Side-chain replacements in a minibinder against a PaaI family thioesterase

The target was a PaaI family thioesterase from Actinomadura.

Target sequence: MSGVTVKPEEILRANFAPWVLDLGLVVEEVGDGTAVLRLPWSDRLAREGGAMSGQALMAAADTAVVIAVSGAKSGFVPMTTVQLNTSFQRPVIGRDVMVNVEVTKLGRTLAFAEIDLTVDGGTTVAHASAVYAIIG

Starting minibinder sequence: DPRFIVDLRRQPQAELDVPVEVLGKTYRFVFEAEYDAATGEARVYTTIFDDGKFVAYRAIPVRVEGGILDWRAPIASMRARHERRLQ

Predicted structure:
């Protein structure tokens, strides 16, 4: 099969567990090792105290890297998370989060990515640095 | 030009596949529109290819009056965005 890309929304739906899909992530943009996804606000994702949970933010970041790598590889690439290091910098209350991914290095066996999670057109609420092992 | 006008109430999943020149090079832009008659909202999905190779994808909401989409607006928008990406 040639390297023809399947639509990113189909990659998302086909390759993630149902609870990850329940985040409601929307793929807005994919490029060569880049992606922008939106994590819509939902009360289901809030923790006690009303802010979006760190687990939701981390799950969104982790998922979004797979989509960004798929842009660089012109198709889905199975991979497993090695490291996801997240700094939570501002609480998120009642706002959609933009998940902005850049794959900074894509080797044969490892992918390195930076993920900037933003609200209000660019205000960082969390940032993640991540490493993935490419399977196959 | 009627090729670029589609009534999404009649074709709620419309497509357009056209060549687009950007900075002297021709790309293939594949547009898909989804219209939700219950909400009156539409979304346009654009995939860009360079000689068969995936280059970029974008999904955008579009405002459509009466369900009528003019493809020329998304074409112009995506051409401009792709040009910025190349620079």
């Amino acid at each position: 099969m040639s390297g023809v890309t399947v639509k990113p929304e189909e990659i998302l739906r086909a390759n993630f567990a149902p609870w990850v899909l329940d985040l409601g992530l929307v793929v807005e943009e994919v490029g060569d090792g880049t992606a922008v996804l939106r994590l819509p606000w939902s009360d289901r994702l809030a923790r006690e105290g009303g802010a979006m949970s760190g687990q939701a933010l981390m799950a969104a970041a982790d998922t979004a890297v797979v989509i960004a790598v798929s842009g660089a590889k012109s198709g889905f690439v199975p991979m497993t998370t090695v490291q996801l290091n997240t700094s939570f910098q501002r609480p998120v209350i009642g706002r959609d989060v933009m998940v902005n991914v850049e794959v900074t290095k894509l080797g044969r066996t490892l992918a390195f990515a930076e993920i900037d999670l933003t609200v209000d057109g660019g205000t960082t609420v969390a940032h993640a640095s991540a490493v993935y092992a490419i399977i196959g | 030009d009627p090729r670029f006008i589609v009534d999404l109430r009649r074709q709620p999943q419309a497509e357009l596949d056209v060549p687009v020149e950007v900075l002297g090079k021709t790309y293939r832009f594949v547009f898909e529109a989804e219209y939700d008659a219950a909400t009156g909202e539409a979304r346009v999905y654009t995939t860009i290819f360079d000689d068969g190779k995936f280059v970029a994808y974008r999904a955008i909401p579009v405002r459509v009056e009466g369900g009528i989409l003019d493809w020329r607006a998304p074409i112009a928008s995506m051409r401009a965005r792709h040009e910025r990406r190349l620079q």

All structures and effects on binding were computed, and none was measured.

Trial 1. Gly40→Asp and Phe49→Leu were made together in the fourth strand of the starting binder, where neither residue had a steady target contact. Predicted affinity rose, and the variant became the parent sequence. Asp40 made no lasting contact and Leu49 only grazed target Gly3, but binder Val30 and Thr47 now packed on target Val4, while binder Glu32 lost its salt bridge to target Lys7. The smaller leucine may have made room for the target's N-terminal segment, although the two replacements were not separated.

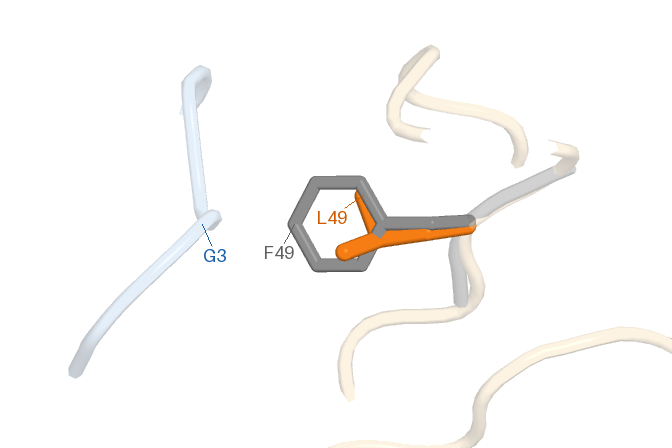
Phe49→Leu beside target Gly3, with the old side chain in gray, the new one in orange and target residues in blue. Throughout, dashed lines are the polar contacts of just the one model drawn; some don't hold up in repeat predictions, and the text doesn't count them.

Trial 2. Ala59→His was placed in the binder's fifth strand, where alanine shared a backbone hydrogen bond with target Glu28. Predicted binding was essentially unchanged, and the parent sequence stood. Histidine kept that bond and added packing and another hydrogen bond to Glu28, but binder Tyr57 lost contact with target Glu29, perhaps offsetting the gain.

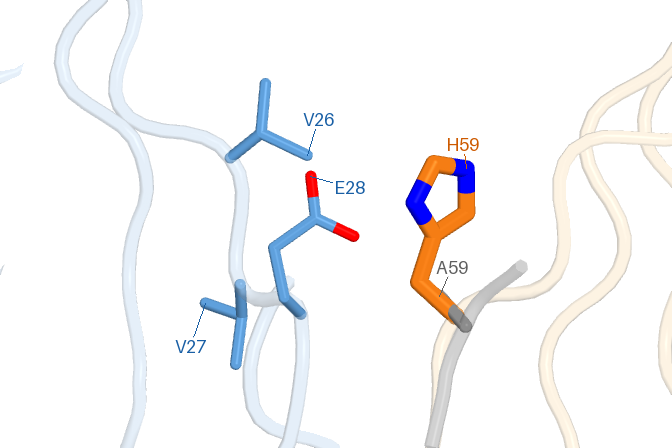
Ala59→His with target Val26, Val27 and Glu28.

Trial 3. Ala59→Val altered the same residue, paired through its backbone with target Glu28. The variant was predicted to bind much more weakly and was discarded. The backbone bond survived and binder Glu32 regained target Lys7, but binder Tyr57 and Arg81 lost target Glu29, and Thr47 lost target Val4. Since the larger histidine was tolerated, valine's branching near the backbone was a likelier cause than its size.

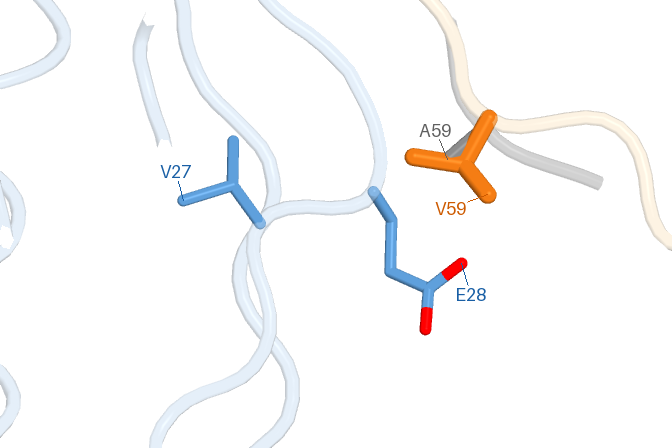
Ala59→Val with target Val27 and Glu28.

Trial 4. Phe54→Leu changed a fifth-strand binder residue that packed on target Val6, Val30 and Gly71. Predicted affinity fell sharply, so phenylalanine was retained. Leucine left all three, instead packing on target Thr5 and forming a backbone hydrogen bond to target Ser74. A flat ring probably covered this patch of valines and glycine better than a branched aliphatic group could.

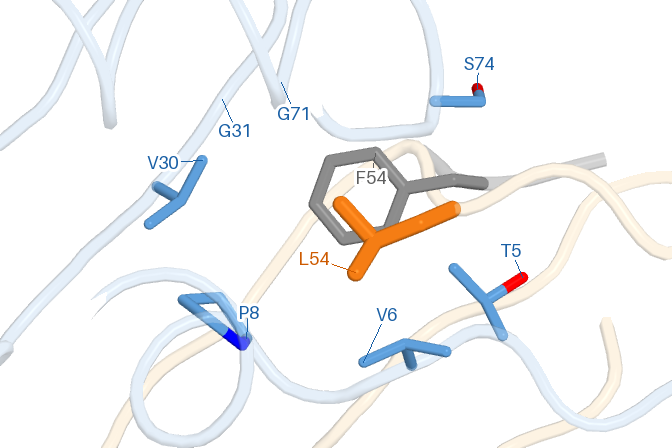
Phe54→Leu with target Thr5, Val6, Pro8, Val30, Gly31, Gly71 and Ser74.

Trial 5. Ala56→Ser added a hydroxyl to a fifth-strand binder residue in marginal contact with target Val30. The replacement was predicted to improve binding and entered the parent sequence. Serine touched Val30 just as lightly, but binder Glu15 now packed on target Met1, Arg28 hydrogen-bonded to the backbone of target Ser2, and Phe54 reached target Gly31. Binder Arg58 stopped packing on target Glu29 while keeping their salt bridge. The benefit appeared indirect, possibly from a small change in how the sheet settled.

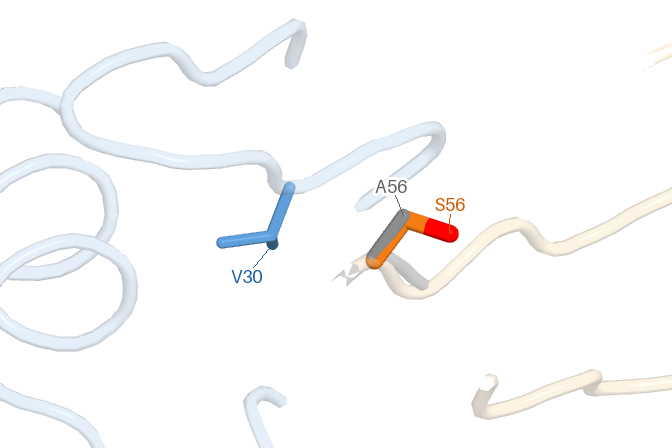
Ala56→Ser beside target Val30.

Trial 6. Glu32→Asp was combined with Ser56→Glu; binder Glu32, in the third strand, had packed on target Met1, and Ser56 had brushed target Val30. The pair was predicted to diminish binding greatly and was not kept. Asp32 only grazed target Lys7, Glu56 lay near the like-charged target Glu29, and binder Glu15 and Arg28 lost their hold on the target's N-terminus. Charge repulsion was a plausible cause, but the shortening at position 32 may have mattered as well.

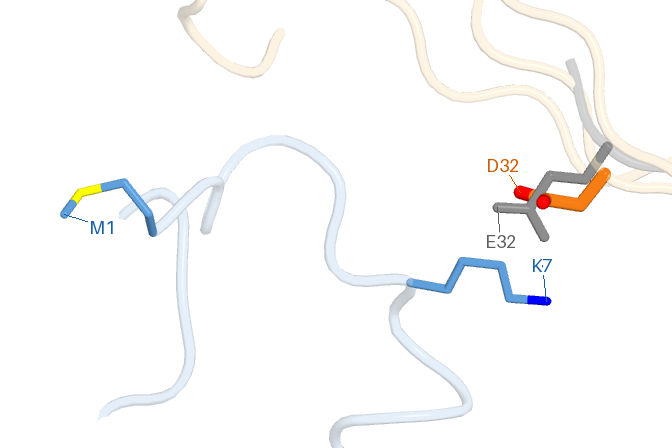
Glu32→Asp with target Met1 and Lys7.

Trial 7. Glu65→Asp shortened a binder loop residue that had no stable contact with the target. Predicted affinity stayed about level, and the parent sequence was retained. Aspartate likewise made no contact, as might be expected of a conservative change away from the interface.

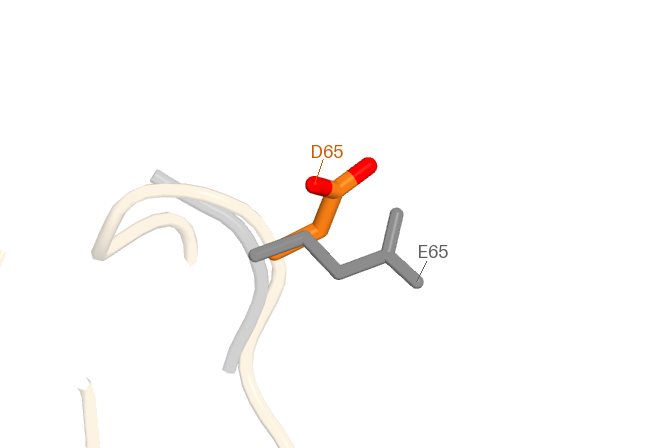
Glu65→Asp, with no target residue near enough to be drawn.

Trial 8. Phe54→Met replaced the binder ring that by then packed on target Val6, Val30, Gly31, Gly71 and Ser74. Predicted binding was strongly reduced, and the variant was dropped. The binder shifted, leaving methionine on target Pro8 and Val30, and contacts with target Met1, Ser2 and Val4 were lost. As with leucine, hydrophobicity alone seemed insufficient without the ring's broad, rigid face.

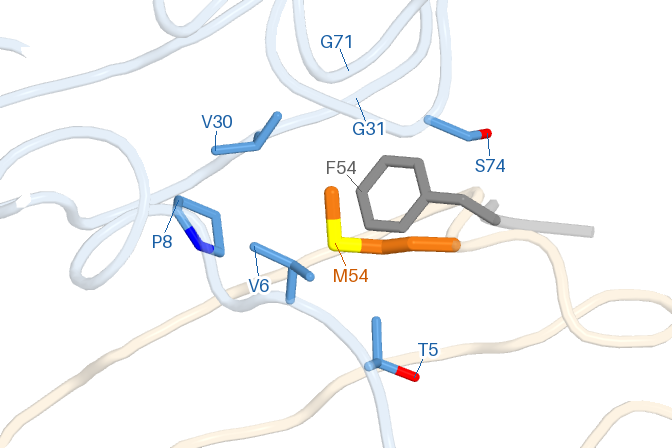
Phe54→Met with target Thr5, Val6, Pro8, Val30, Gly31, Gly71 and Ser74.

Trial 9. Phe4→Tyr, in a binder loop, was paired with Ser77→Ala in the binder's helix; neither original residue steadily touched the target. The variant was predicted to bind about as tightly as the parent sequence and was not adopted. Both new residues also stayed clear of the target, so the added and removed hydroxyls probably had little bearing on the interface.

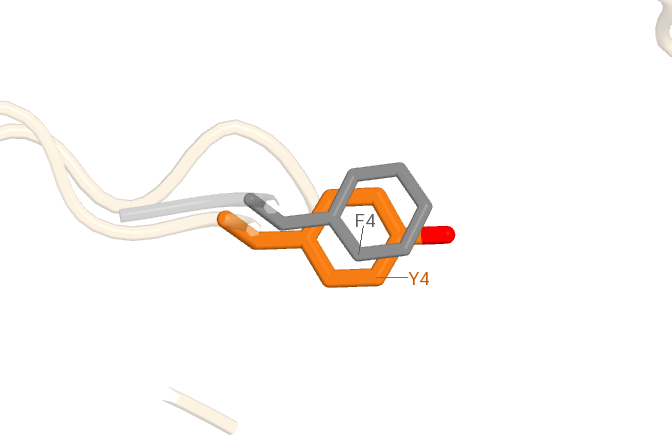
Phe4→Tyr, with no target residue within drawing range.

Trial 10. Ala73→Lys introduced a positive charge at a position in the binder's helix that lacked a lasting target contact. Predicted binding was largely unaffected, and alanine stayed. Lysine found no target partner. Binder Glu32 ceased packing on target Met1, which suggested that this particular contact was dispensable.

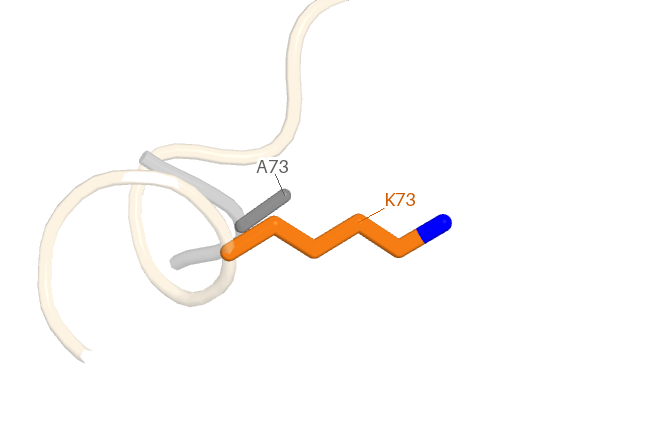
Ala73→Lys, with no target residue close enough to appear.

Trial 11. Phe31→Trp and Leu49→Pro changed the binder's third and fourth strands, where Phe31 had lightly touched target Met1 and Leu49 had grazed target Gly3 and Val4. Together they were predicted to impair binding severely, and both were rejected. No reliable binding arrangement emerged. Proline lacks the amide hydrogen used in strand pairing and may have disrupted the sheet, but crowding by tryptophan could not be excluded.

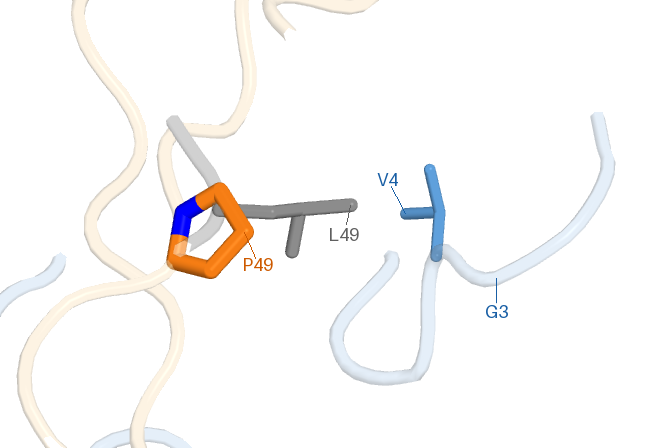
Leu49→Pro, with the variant overlaid on the parent pose beside target Gly3 and Val4.

Trial 12. Ser56→Met lengthened the binder side chain that skimmed target Val30. Predicted affinity hardly moved, so serine remained. Methionine packed on target Glu29, while binder Glu15 and Glu32 lost target Met1. The position evidently had room for a long neutral residue, consistent with charge, more than length, being a liability in trial 6.

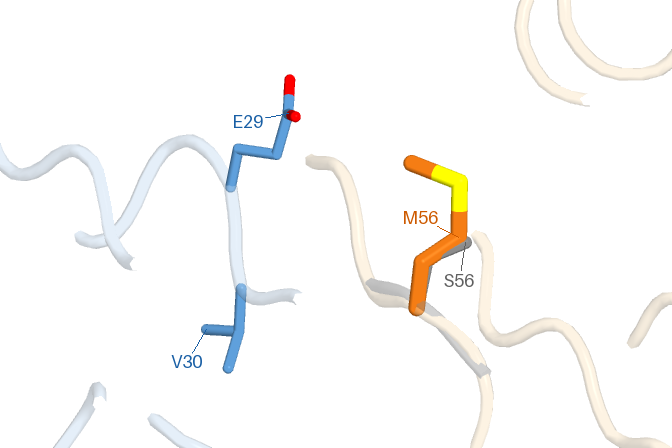
Ser56→Met with target Glu29 and Val30.

Trial 13. Phe54→Asp put a carboxylate in place of the binder ring lying on target Val6, Val30, Gly31, Gly71 and Ser74. Predicted affinity fell steeply, and the parent sequence was kept. Aspartate packed on and hydrogen-bonded to target Thr5 but abandoned the ring's patch, and contacts with target Met1, Ser2 and Val4 disappeared. A short, charged group was presumably ill suited to this mostly nonpolar surface.

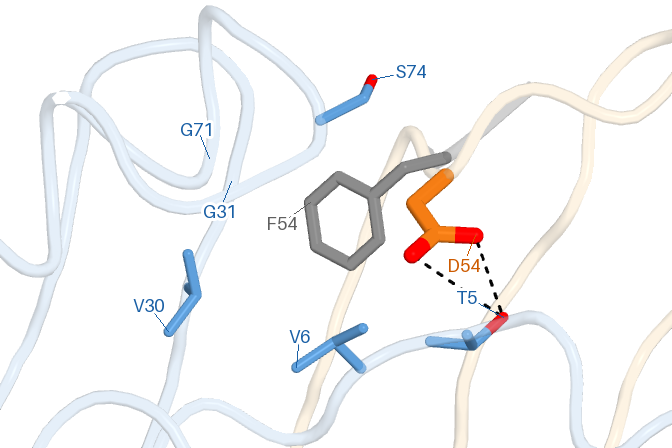
Phe54→Asp with target Thr5, Val6, Val30, Gly31, Gly71 and Ser74.

Trial 14. Phe54→Thr and Arg58→Tyr replaced that same ring and a fifth-strand binder arginine that formed a salt bridge with target Glu29. The variant was predicted to bind far more weakly and was set aside. The binder docked differently, with Thr54 only brushing target Val6 and Ser74, and Tyr58 packing on target Gly31 and Asp32 and hydrogen-bonding to the latter. Given the other position 54 variants, losing the ring could have sufficed; the cost of losing the arginine remained unknown.

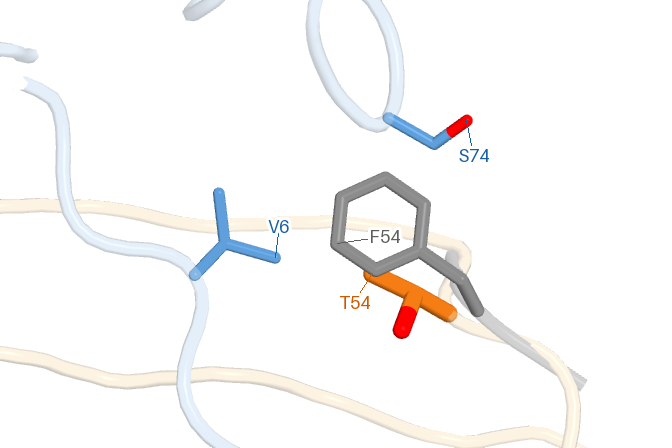
Phe54→Thr with target Val6 and Ser74, with the parent binder overlaid on the variant's pose.

Trial 15. Leu49→Ala trimmed the binder residue in light contact with target Gly3 and Val4. Predicted binding was reduced, though less drastically than by the changes at position 54, and leucine was retained. Alanine grazed only Val4, and binder Glu15, Arg28 and Glu32 lost their contacts with target Met1 and Ser2. Some bulk here may have helped to position the target's N-terminus.

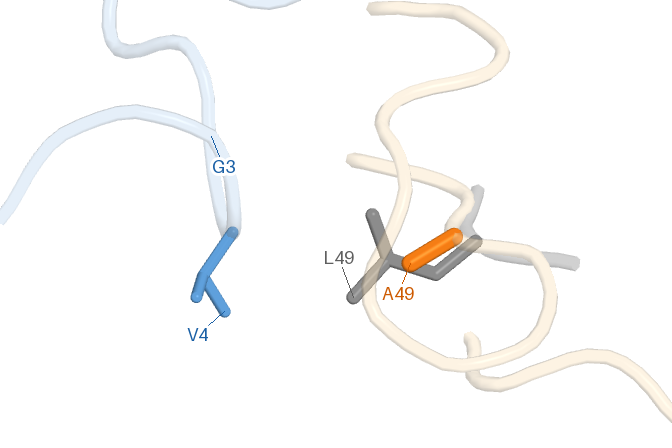
Leu49→Ala with target Gly3 and Val4.

Trial 16. Glu32→Ala accompanied Arg81→Phe; binder Glu32 had packed on target Met1, and Arg81 had reached from the helix to form a salt bridge with target Glu29. Predicted affinity dropped markedly, and neither replacement was carried forward. Ala32 had no steady contact, Phe81 merely packed on Glu29, and binder Arg28, Thr47 and Phe54 lost target Ser2, Val4 and Val6, respectively. A ring could not supply the missing countercharge, although either replacement may have caused the decline.

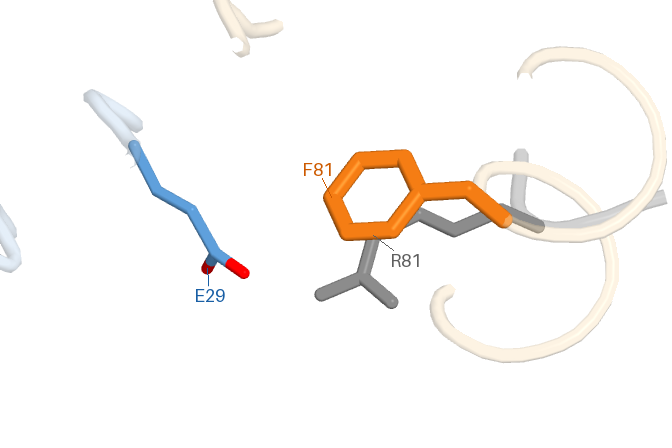
Arg81→Phe beside target Glu29.

Trial 17. Tyr57→Asp changed a fifth-strand binder residue that packed on target Pro8, Val27, Glu29 and Val30 and paired through its backbone with Val30. This was predicted to diminish binding drastically, so tyrosine stayed. The complex could not be modelled with confidence. Aspartate probably removed essential nonpolar packing while bringing a negative charge close to the target's acidic strand.

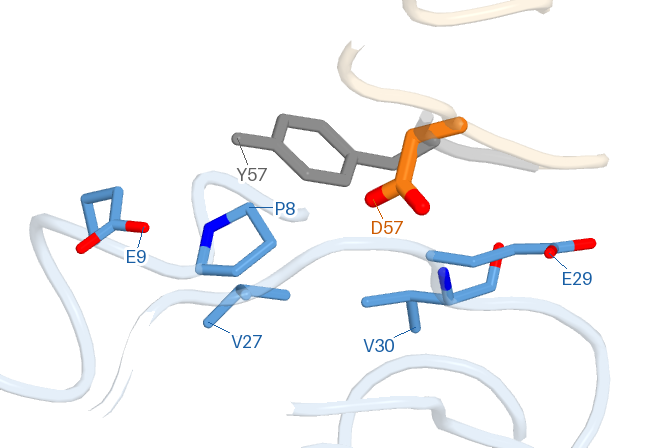
Tyr57→Asp, with the variant overlaid on the parent pose beside target Pro8, Glu9, Val27, Glu29 and Val30.

Trial 18. Glu32→Phe was made alone at the binder position that packed on target Met1. Predicted binding was greatly reduced, and the variant was rejected. Phenylalanine only skimmed target Lys7, binder Arg28 lost its hydrogen bond to target Ser2, and Arg81 lost its salt bridge to target Glu29. Every variant lacking Glu32 had fared poorly, hinting that a long acidic side chain suited this site, although its direct contacts did not explain why.

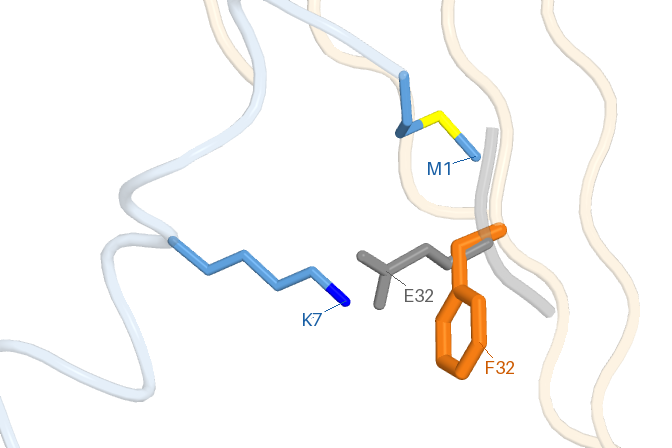
Glu32→Phe with target Met1 and Lys7.

Trial 19. Tyr45→Ser removed a ring from the binder's fourth strand at a position with no steady target contact. The replacement was predicted to boost binding and was adopted into the parent sequence. Serine made no contact itself, but nearby binder Arg43 was no longer close to the like-charged target Arg38, and now formed a salt bridge with target Glu9 and a hydrogen bond to the backbone of target Val27. Binder Asp17 gained target Met1, while Glu32 lost it and Tyr57 lost target Glu29. Removing the ring may have freed Arg43 to reach better partners.

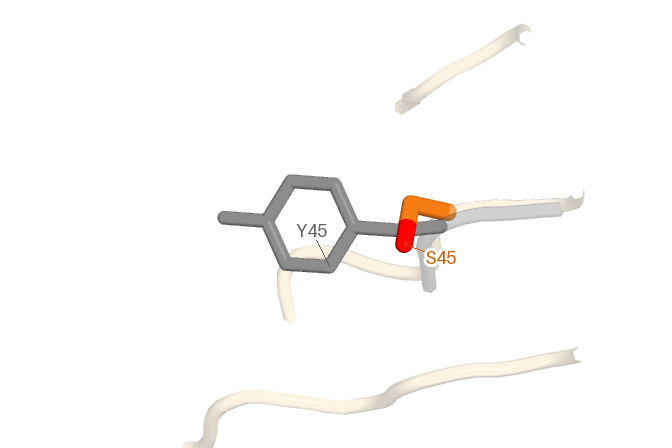
Tyr45→Ser, with no target residue near enough to be shown.

The best design was that of trial 19, carrying Gly40→Asp, Tyr45→Ser, Phe49→Leu and Ala56→Ser. It had a confidently modelled interface and was predicted to bind far more tightly than the starting design.

Final minibinder sequence: DPRFIVDLRRQPQAELDVPVEVLGKTYRFVFEAEYDAATDEARVSTTILDDGKFVSYRAIPVRVEGGILDWRAPIASMRARHERRLQ

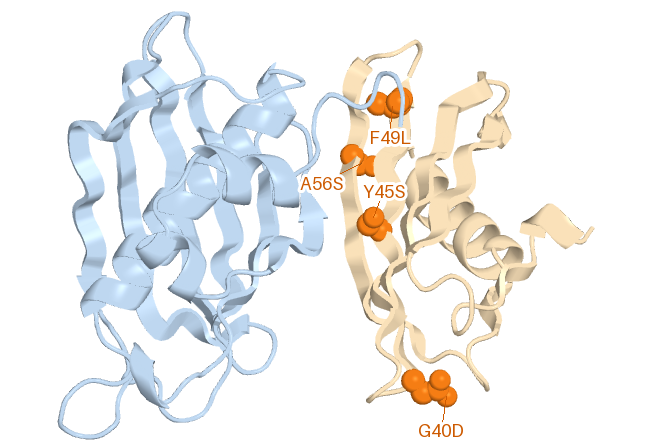
The final complex, with the target in pale blue, the binder in pale orange and side chains that differ from the start as orange spheres.

The predictions favored a binder strand paired with the target's strand, through backbone bonds from Tyr57 to target Val30 and from Ala59 to target Glu28. Two aromatic side chains appeared to carry this interface: Phe54 on target Val6, Val30, Gly31, Gly71 and Ser74, and Tyr57 on target Pro8, Val27 and Val30. Positive charges complemented them, with binder Arg58 and Arg81 at target Glu29 and Arg43 at target Glu9. Binder Glu15, Asp17, Arg28, Val30 and Thr47 held the target's N-terminal Met1, Ser2 and Val4.

Around these contacts, the predictions favored serine at binder position 45, leucine at 49, glutamate at 32 and serine or methionine at 56. They disfavored nonaromatic residues at 54, aspartate at 57, valine at 59 and, less certainly, an acid at 56, proline at 49 or loss of Arg81. Extra contacts did not reliably help: the salt bridge from binder Glu32 to target Lys7 reappeared in several variants predicted to bind much more weakly. The predicted gains came from replacements that touched the target little or not at all, apparently by letting other binder residues engage it while both aromatic anchors stayed in place.